# Antibody Fv mutants against human cadherin-23

Target, a cadherin domain of human cadherin-23: HFFDTYLLISEDTPVGSSVTQLLAQDMDNDPLVFGVSGEEASRFFAVEPDTGVVWLRQPLDRETKSEFTVEFSVSDHQGVITRKVNIQVGDVNDNAPTF

Starting Fv, with VH and VL each numbered sequentially: VH: EVQLVESGGGLVQPGGSLRLSCAASGFTFRIFWMNWVRQAPGKGLEWVGEIEVPALGYTTHYAESVKGRFTISRDDSKNSLYLQMNSLKTEDTAVYYCARFFRAGMIEFGDKPGKEPWGQGTTVTVSS VL: DIVMTQTPLSLSVTPGQPASISCKSSQSLLNNNGKTGLNWVLQKPGQSPQRLIYEASNRDSGVPDRFSGSGSGTDFTLKISRVEAEDVGVYYCMQSLGLPTFGQGTKLEIK

A model of the two together, with the target as the first chain:
Amino acid sequence: HFFDTYLLISEDTPVGSSVTQLLAQDMDNDPLVFGVSGEEASRFFAVEPDTGVVWLRQPLDRETKSEFTVEFSVSDHQGVITRKVNIQVGDVNDNAPTF
Amino acid sequence: EVQLVESGGGLVQPGGSLRLSCAASGFTFRIFWMNWVRQAPGKGLEWVGEIEVPALGYTTHYAESVKGRFTISRDDSKNSLYLQMNSLKTEDTAVYYCARFFRAGMIEFGDKPGKEPWGQGTTVTVSS
Amino acid sequence: DIVMTQTPLSLSVTPGQPASISCKSSQSLLNNNGKTGLNWVLQKPGQSPQRLIYEASNRDSGVPDRFSGSGSGTDFTLKISRVEAEDVGVYYCMQSLGLPTFGQGTKLEIK
């Protein structure tokens, strides 16, 4: 039940690619701020705070690290919601999918 | 209350131009990809195109039937979506809807997705 | 583009009887995040379209439980266990994995 949220990313995904976008469809009106926490996660993934777009910051290498548990967040001035996402590094020759 | 309201439809001759607008309210417009969908009289729904969010460079994609003739833009400061239609043809006659679709590759924070609003539509008639 | 094929294109049902609509996609709709990009949309007469089912099998808020979606990969089904008069309209499957595309629509009528 801890694995109902995951994302498979090819190890061939170029640095600077967008890999997903975070959404908060239930949160109203206020300025939303998206983020990522954790030193390792932040080295590999960046979150654009105004839109929730997630970018790859460093090359992926399945032999070095085949998965990440990444905590993303969204906040408004009423509260913060977090979600842990299992990001799996796939051994695929194709480019990362464009969503 | 989440709303999308289209405007700008009308009667236009073949080869003419028309600009449609969609006013959005009740949600954080800048985080959603926005879409235009049309429906010719008595026909099914046809996706026209989409525009992505600012952080993705406002990238647009179009159905082959309209590529090169239609341009989608947005103004996030006005919560507005636009469709510029040039070189109109009789087969462009349709009701045009703006719509907010949840894309399968996105990650939602809620337990269930919010509404997927459609506007009421605006009618474009291309006729001599 | 991902081609969506619906069958039947027209369906006439006696009230209280079940209805079933099939939708097939030209490629798998399973996304890299484990979600299936298949939706069902209803357009009632004179109204704008509205979503009924998302991610193949999840009912939208306010949708009666007589509607159920199922399927995976490329084959999907919408079922109505007991058709009511308010269910008339055109049902579309729609994929949101790639550039959105719709099935041809299935017109549901009451006999």

All structures and binding outcomes here were computed, and none was measured in an assay.

## VH I107S

VH Ile107, in CDR-H3, lay against target Thr20, Leu22 and Val85 and paired its backbone with target Gln21 and Leu23. The serine mutant was predicted to engage the target far less tightly than the starting design, which remained the baseline. No reliable pose emerged. A small polar residue probably could not cover the hydrophobic surface beside the paired backbone.

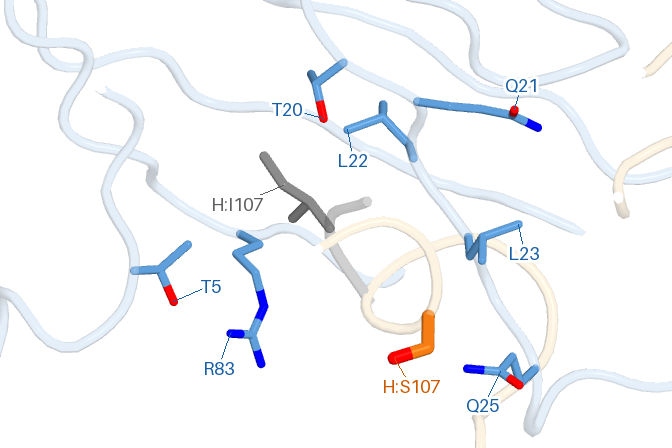
VH I107S overlaid on the baseline pose near target Thr20, Gln21, Leu22 and Leu23, with the old side chain gray, the new one orange and target residues blue. In every panel, a dashed line is a polar contact in that particular model; a bond that most other predictions lack is treated as absent in the text.

## VH F109L

VH Phe109 filled a broad, largely hydrophobic site including target Leu22, Phe34, Phe72, Val74 and Ile81, and its backbone bonded to target Leu23 and Arg83. Leucine was expected to weaken binding greatly and was not kept. The complex could not be modelled with confidence, suggesting that this baseline depended on the reach of the aromatic ring.

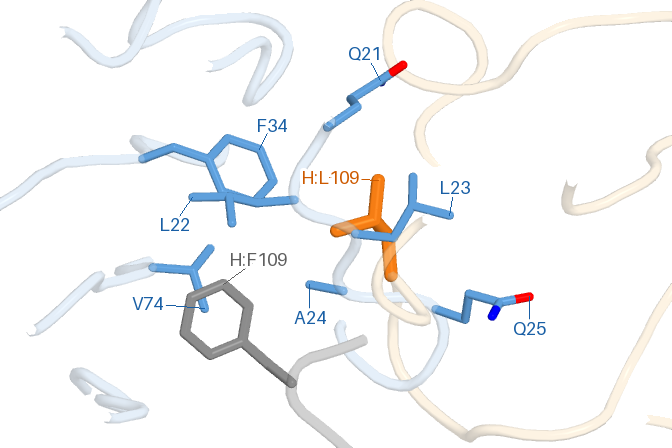
VH F109L overlaid on the baseline pose near target Leu22, Phe34 and Val74.

## VL N32D

VL Asn32, in CDR-L1, hydrogen-bonded to the backbone of target Leu8 through both its main chain and its side chain. The predicted effect of aspartate was detrimental, so the baseline stood. Aspartate still touched target Leu8, but those bonds disappeared, as did the one from VL Gly34 to target Tyr6. A carboxylate cannot donate a hydrogen bond as an amide does, which may have loosened the loop from this strand.

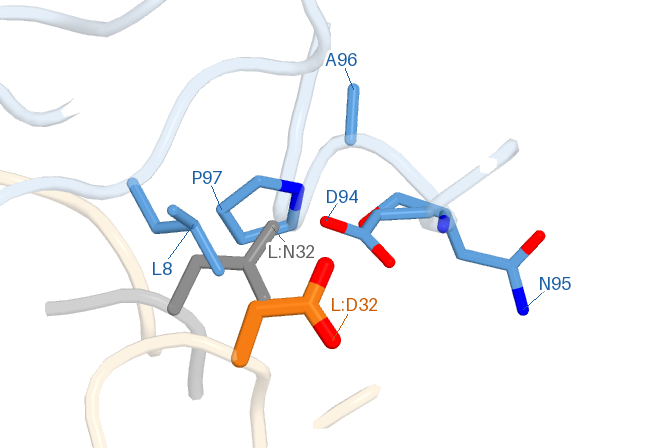
VL N32D beside target Leu8, Asp94, Asn95 and Ala96.

## VH V53Y

VH Val53, in CDR-H2, rested against target Gln21 and Thr51. With tyrosine, computed binding showed a large decrease, and valine stayed. The mutant had no dependable pose, but the ring was plausibly too bulky for the space valine occupied.

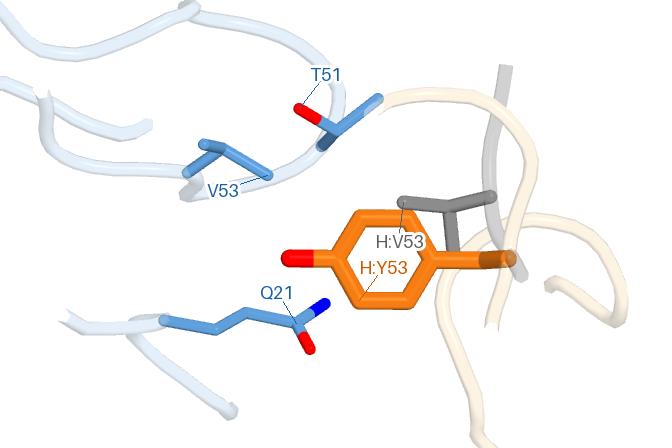
VH V53Y with target Gln21, Thr51 and Val53.

## VH M106F, E108Q and F109L

VH Met106 contacted target Leu23 and Phe99, VH Glu108 bonded to target Gln25 and Arg83, and VH Phe109 occupied the hydrophobic site. With all three mutated, predicted affinity fell far below the baseline, and the set was dropped. No binding mode could be assigned reliably. VH F109L had done similar damage alone, so the effects of the other mutations remained unknown.

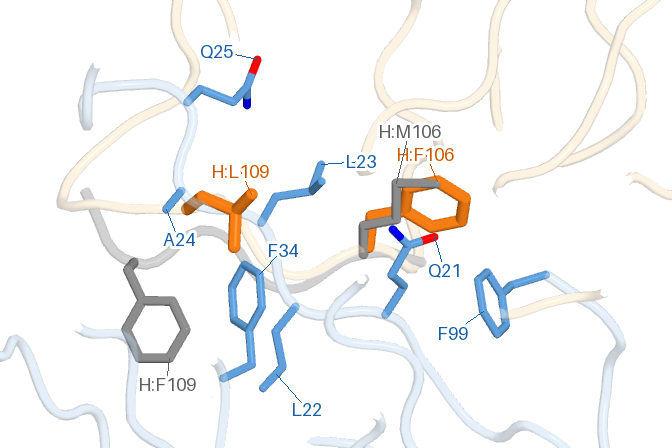
VH F109L and M106F overlaid on the baseline pose near target Leu22, Leu23, Phe34 and Phe99.

## VH R103Q

VH Arg103, in CDR-H3, only grazed target Phe99. Glutamine was predicted to leave binding about unchanged and was not adopted. It made no lasting contact with the target, which suggested that the arginine had contributed little in this baseline.

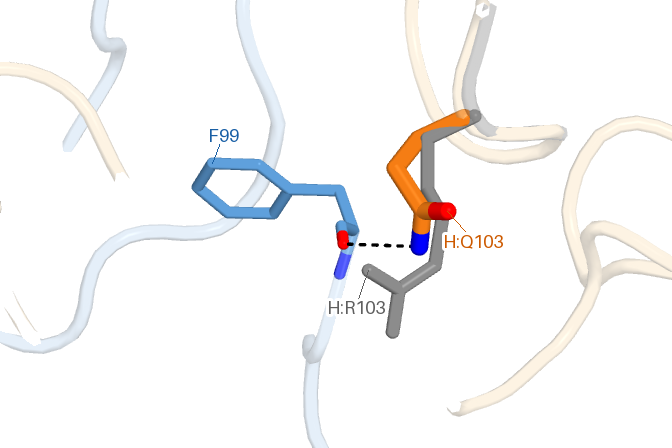
VH R103Q near target Phe99.

## VH R100G

VH Arg100, at the base of CDR-H3, made marginal contact with target Gln25. The glycine mutant was modelled to bind about as tightly as the baseline, which was retained. Glycine had no stable contact, and VH Glu108 lost its hydrogen bonds to target Gln25 while the backbone of VH Lys115 gained one. These changes may have roughly cancelled.

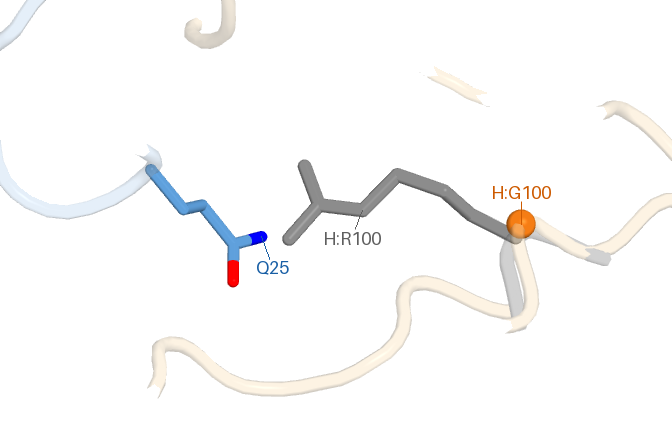
VH R100G near target Gln25.

## VH R30S

VH Arg30, in CDR-H1, hydrogen-bonded to the backbone of target Leu32 and Asp50. The expectation for serine was essentially unchanged binding, and arginine stayed. Serine merely brushed target Thr51, and VH Thr28 lost contact with target Leu32. Bonds from a flexible arginine may have gained little over bonds to water.

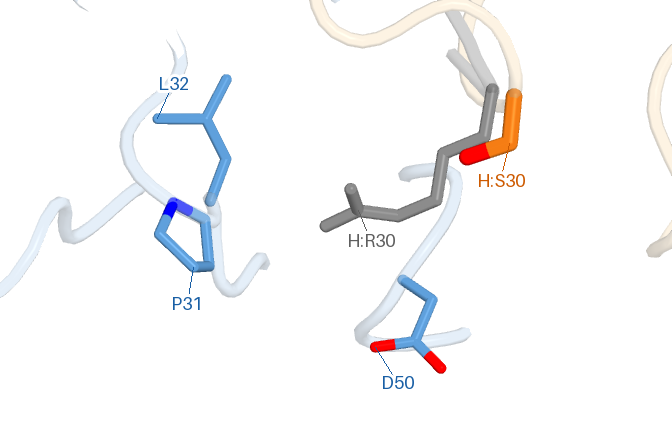
VH R30S with target Pro31, Leu32 and Asp50.

## VH A55N

VH Ala55, in CDR-H2, nestled against target Glu48, Thr51 and Val53. Asparagine had an unfavorable effect on predicted binding and was set aside. It formed hydrogen bonds to target Glu48 and Thr51 but lost contact with target Val53. The new bonds probably did not repay the cost of stripping water from the amide and disturbing a close fit.

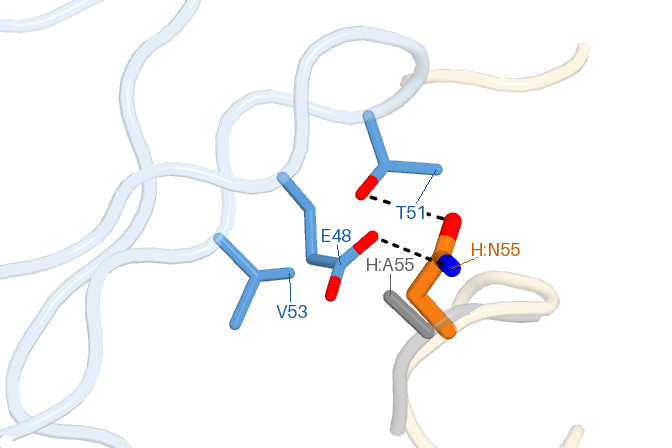
VH A55N with target Glu48, Thr51 and Val53.

## VH P54K

VH Pro54, in CDR-H2, lay against target Thr51. With lysine, computed binding increased, and this mutant became the baseline. Lysine itself scarcely reached target Thr51. Elsewhere, VH Arg100 gained a hydrogen bond to target Gln25 and VH Glu108 met target Leu23, while VL Asn32 lost its side-chain bond to target Leu8. Removing proline's constraint may have let the loops settle differently, but the contacts gave no clear explanation.

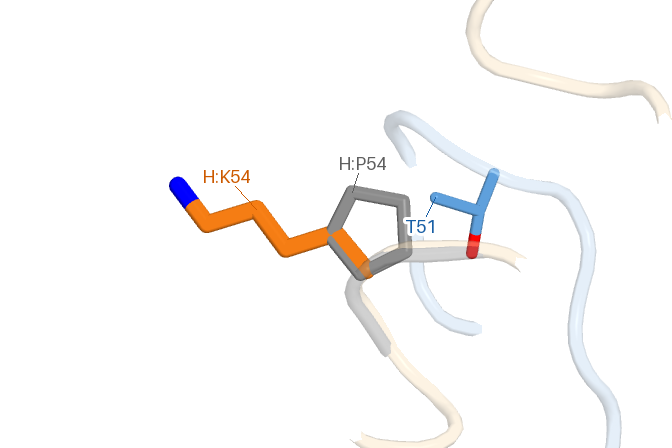
VH P54K beside target Thr51.

## VH G105N

VH Gly105, in CDR-H3, made a backbone hydrogen bond to target Thr20. With asparagine, predicted affinity stayed near that of the baseline, and the mutation was not carried forward. Asparagine preserved that bond, added one to the backbone of target Pro97 and touched target Phe99. These gains may only have offset the loss of glycine's conformational freedom.

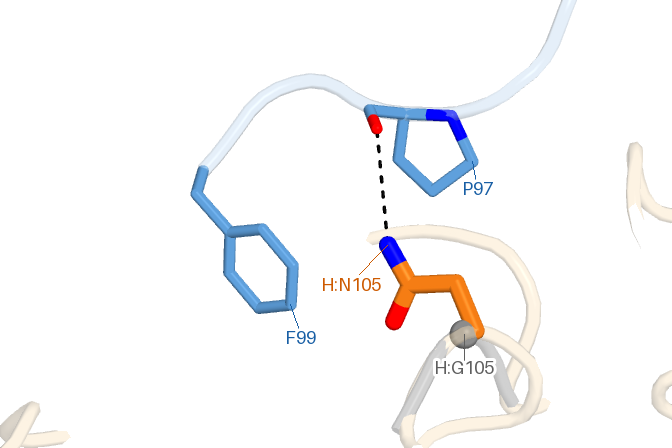
VH G105N with target Pro97 and Phe99.

## VH T28R

VH Thr28, in CDR-H1, leaned on target Leu32. Arginine was predicted to weaken binding and was not kept. It held that contact and bonded to the backbone of target Asp30. However, VH Arg30 traded its bonds to the target backbone for a salt bridge with target Asp50, and VH Ile31 left target Phe34. A second long cation may have unsettled the loop.

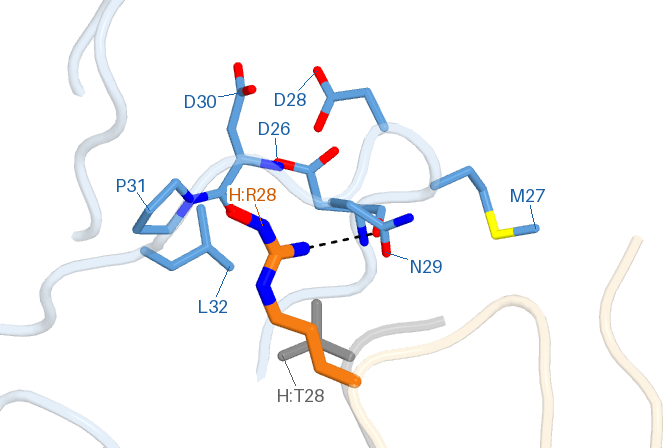
VH T28R beside the target loop from Asp26 to Leu32.

## VH G105V

Valine replaced VH Gly105, whose backbone bonded to target Thr20. This mutant was predicted to engage the target less tightly than the baseline, so glycine remained. The bond survived, and valine reached target Phe99. Since asparagine had been tolerated, the likely difficulty was valine's branching next to the backbone, which restricts the shapes a loop can take.

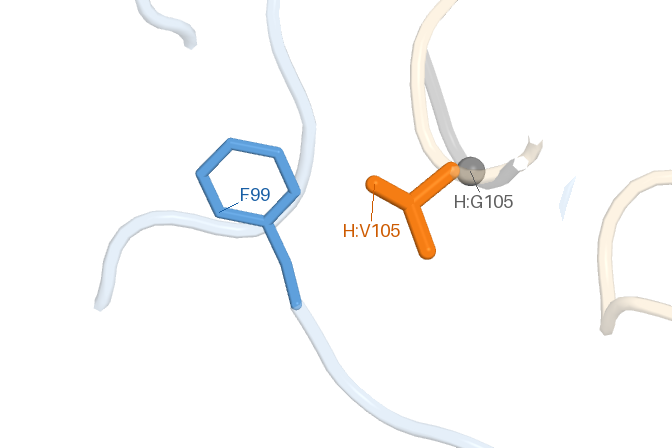
VH G105V near target Phe99.

## VL N31F

VL Asn31, in CDR-L1, lay just within reach of target Pro97. Phenylalanine was expected to leave binding much the same, and the baseline stood. The ring settled against target Pro97, but that contact was perhaps too exposed to add much.

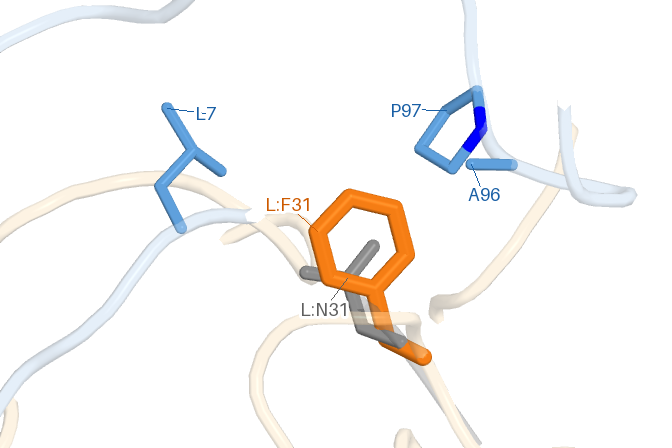
VL N31F with target Leu7, Ala96 and Pro97.

## VL N31S

Serine replaced the same VL Asn31, which lightly touched target Pro97. Its effect on predicted binding was favorable, and it joined VH P54K in the baseline. Serine only skimmed target Asn95 and Pro97, while VL Asn32 regained its side-chain bond to target Leu8. A small residue may have suited the loop's shape. That bond had also returned in both VH Gly105 mutants without benefit, so it could not explain the gain alone.

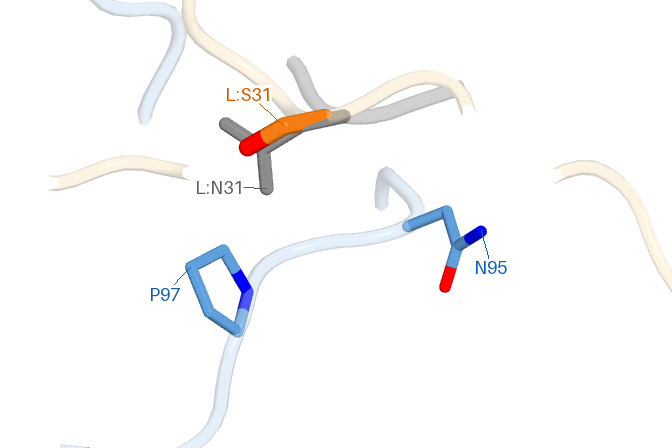
VL N31S with target Asn95 and Pro97.

## VH F102I, G105I and I107A

VH Phe102 contacted target Leu23, VH Gly105 bonded to target Thr20, and VH Ile107 covered target Leu22 while pairing with the adjacent backbone. Together, the mutations caused a large decrease in computed binding and were discarded. The pose shifted: VH Ile102 had no persistent contact, VH Ile105 met target Ser17, and the backbone of VH Ala107 bonded to target Ser18. Shrinking VH position 107 and branching VH position 105 both echoed earlier losses, though their shares could not be separated.

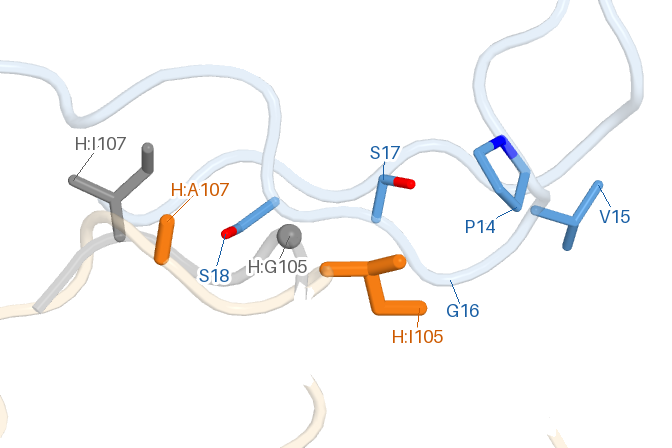
VH I107A and G105I near target Pro14 to Ser18, with the baseline binder overlaid on the mutant's pose.

## VL S31N, N32W and G34V

VL Ser31 grazed target Asn95 and Pro97, VL Asn32 bonded to target Leu8 and touched target Ala96, and the backbone of VL Gly34 bonded to target Tyr6. The triple mutant's predicted affinity was diminished, leaving the baseline in place. Tryptophan lay against target Leu8 and valine hardly reached target Tyr6, with the hydrogen bonds at both positions gone. Added bulk apparently did not replace those bonds, although undoing VL N31S may also have contributed.

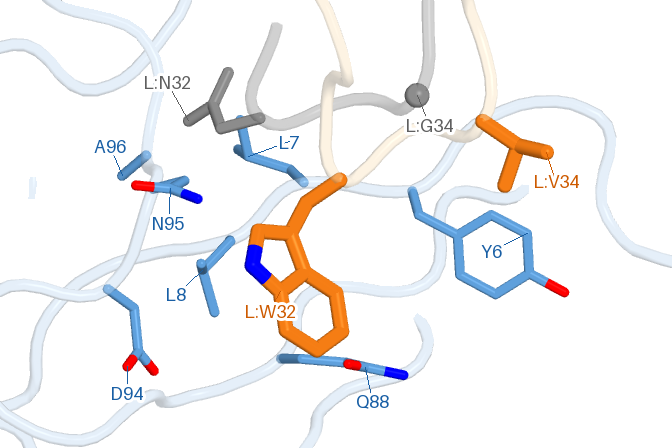
VL N32W and G34V with target Tyr6, Leu7, Leu8 and Ala96.

## VH E52K, F109L and G114L

VH Glu52 brushed target Phe99, VH Phe109 filled the hydrophobic site, and VH Gly114 had no regular contact. The combination was predicted to strengthen binding and became the baseline. VH Lys52 only grazed target Thr98 and Phe99. VH Leu109 kept target Leu22, Phe34, Ser73 and Val74 and the pairing with target Leu23, but gave up target Phe72 and Ile81 through Arg83. VH Leu114 now covered target Leu23 and Gln25, and the backbones of VH Pro113 and Lys115 bonded to target Gln25.

Because VH F109L alone had been very damaging in the starting design, its effect evidently depended on context. The new foothold around VH Leu114 may have compensated, but no mutant isolated it from VH E52K or the mutations already carried forward.

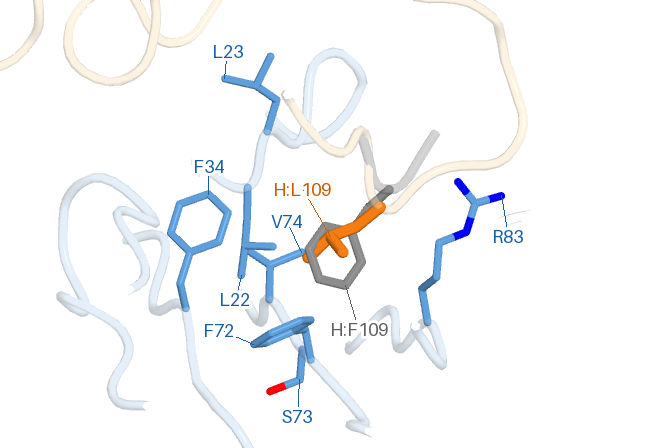
VH F109L among target Leu22, Phe34, Phe72, Val74 and Arg83.

## The design with VH E52K, P54K, F109L, G114L and VL N31S

Best design overall: VH: EVQLVESGGGLVQPGGSLRLSCAASGFTFRIFWMNWVRQAPGKGLEWVGEIKVKALGYTTHYAESVKGRFTISRDDSKNSLYLQMNSLKTEDTAVYYCARFFRAGMIELGDKPLKEPWGQGTTVTVSS VL: DIVMTQTPLSLSVTPGQPASISCKSSQSLLSNNGKTGLNWVLQKPGQSPQRLIYEASNRDSGVPDRFSGSGSGTDFTLKISRVEAEDVGVYYCMQSLGLPTFGQGTKLEIK

This Fv was predicted to bind far better than the starting design, and its interface was modelled with confidence.

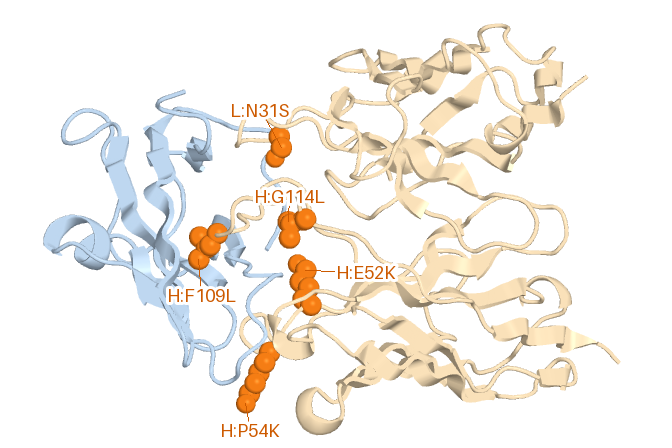
The whole final complex, with the target pale blue, the binder pale orange and side chains that differ from the start as orange spheres.

## What the predictions favored

CDR-H3 carried the core of the interface, pairing its backbone with target Gln21 and Leu23. The predictions favored a substantial hydrophobic side chain at VH 107, here isoleucine, and another at VH 109. Leucine sufficed at VH 109 only in the design that also had VH Lys52, Lys54 and Leu114 and VL Ser31. Glycine or asparagine suited VH 105.

In CDR-H2, they favored compact nonpolar residues at VH 53 and 55, beside target Thr51, and lysine over proline at VH 54. In CDR-L1, they favored serine at VL 31, with VL Asn32 and Gly34 bonded to the target strand from Tyr6 to Leu8. The arginines at VH 30, 100 and 103 each tolerated the one replacement tried.

The changes to avoid, by these predictions, were small residues at VH 107, beta-branching at VH 105, bulk at VH 53, asparagine at VH 55, arginine at VH 28 and loss of the amide at VL 32. An extra hydrogen bond or peripheral contact was often not enough to improve predicted binding.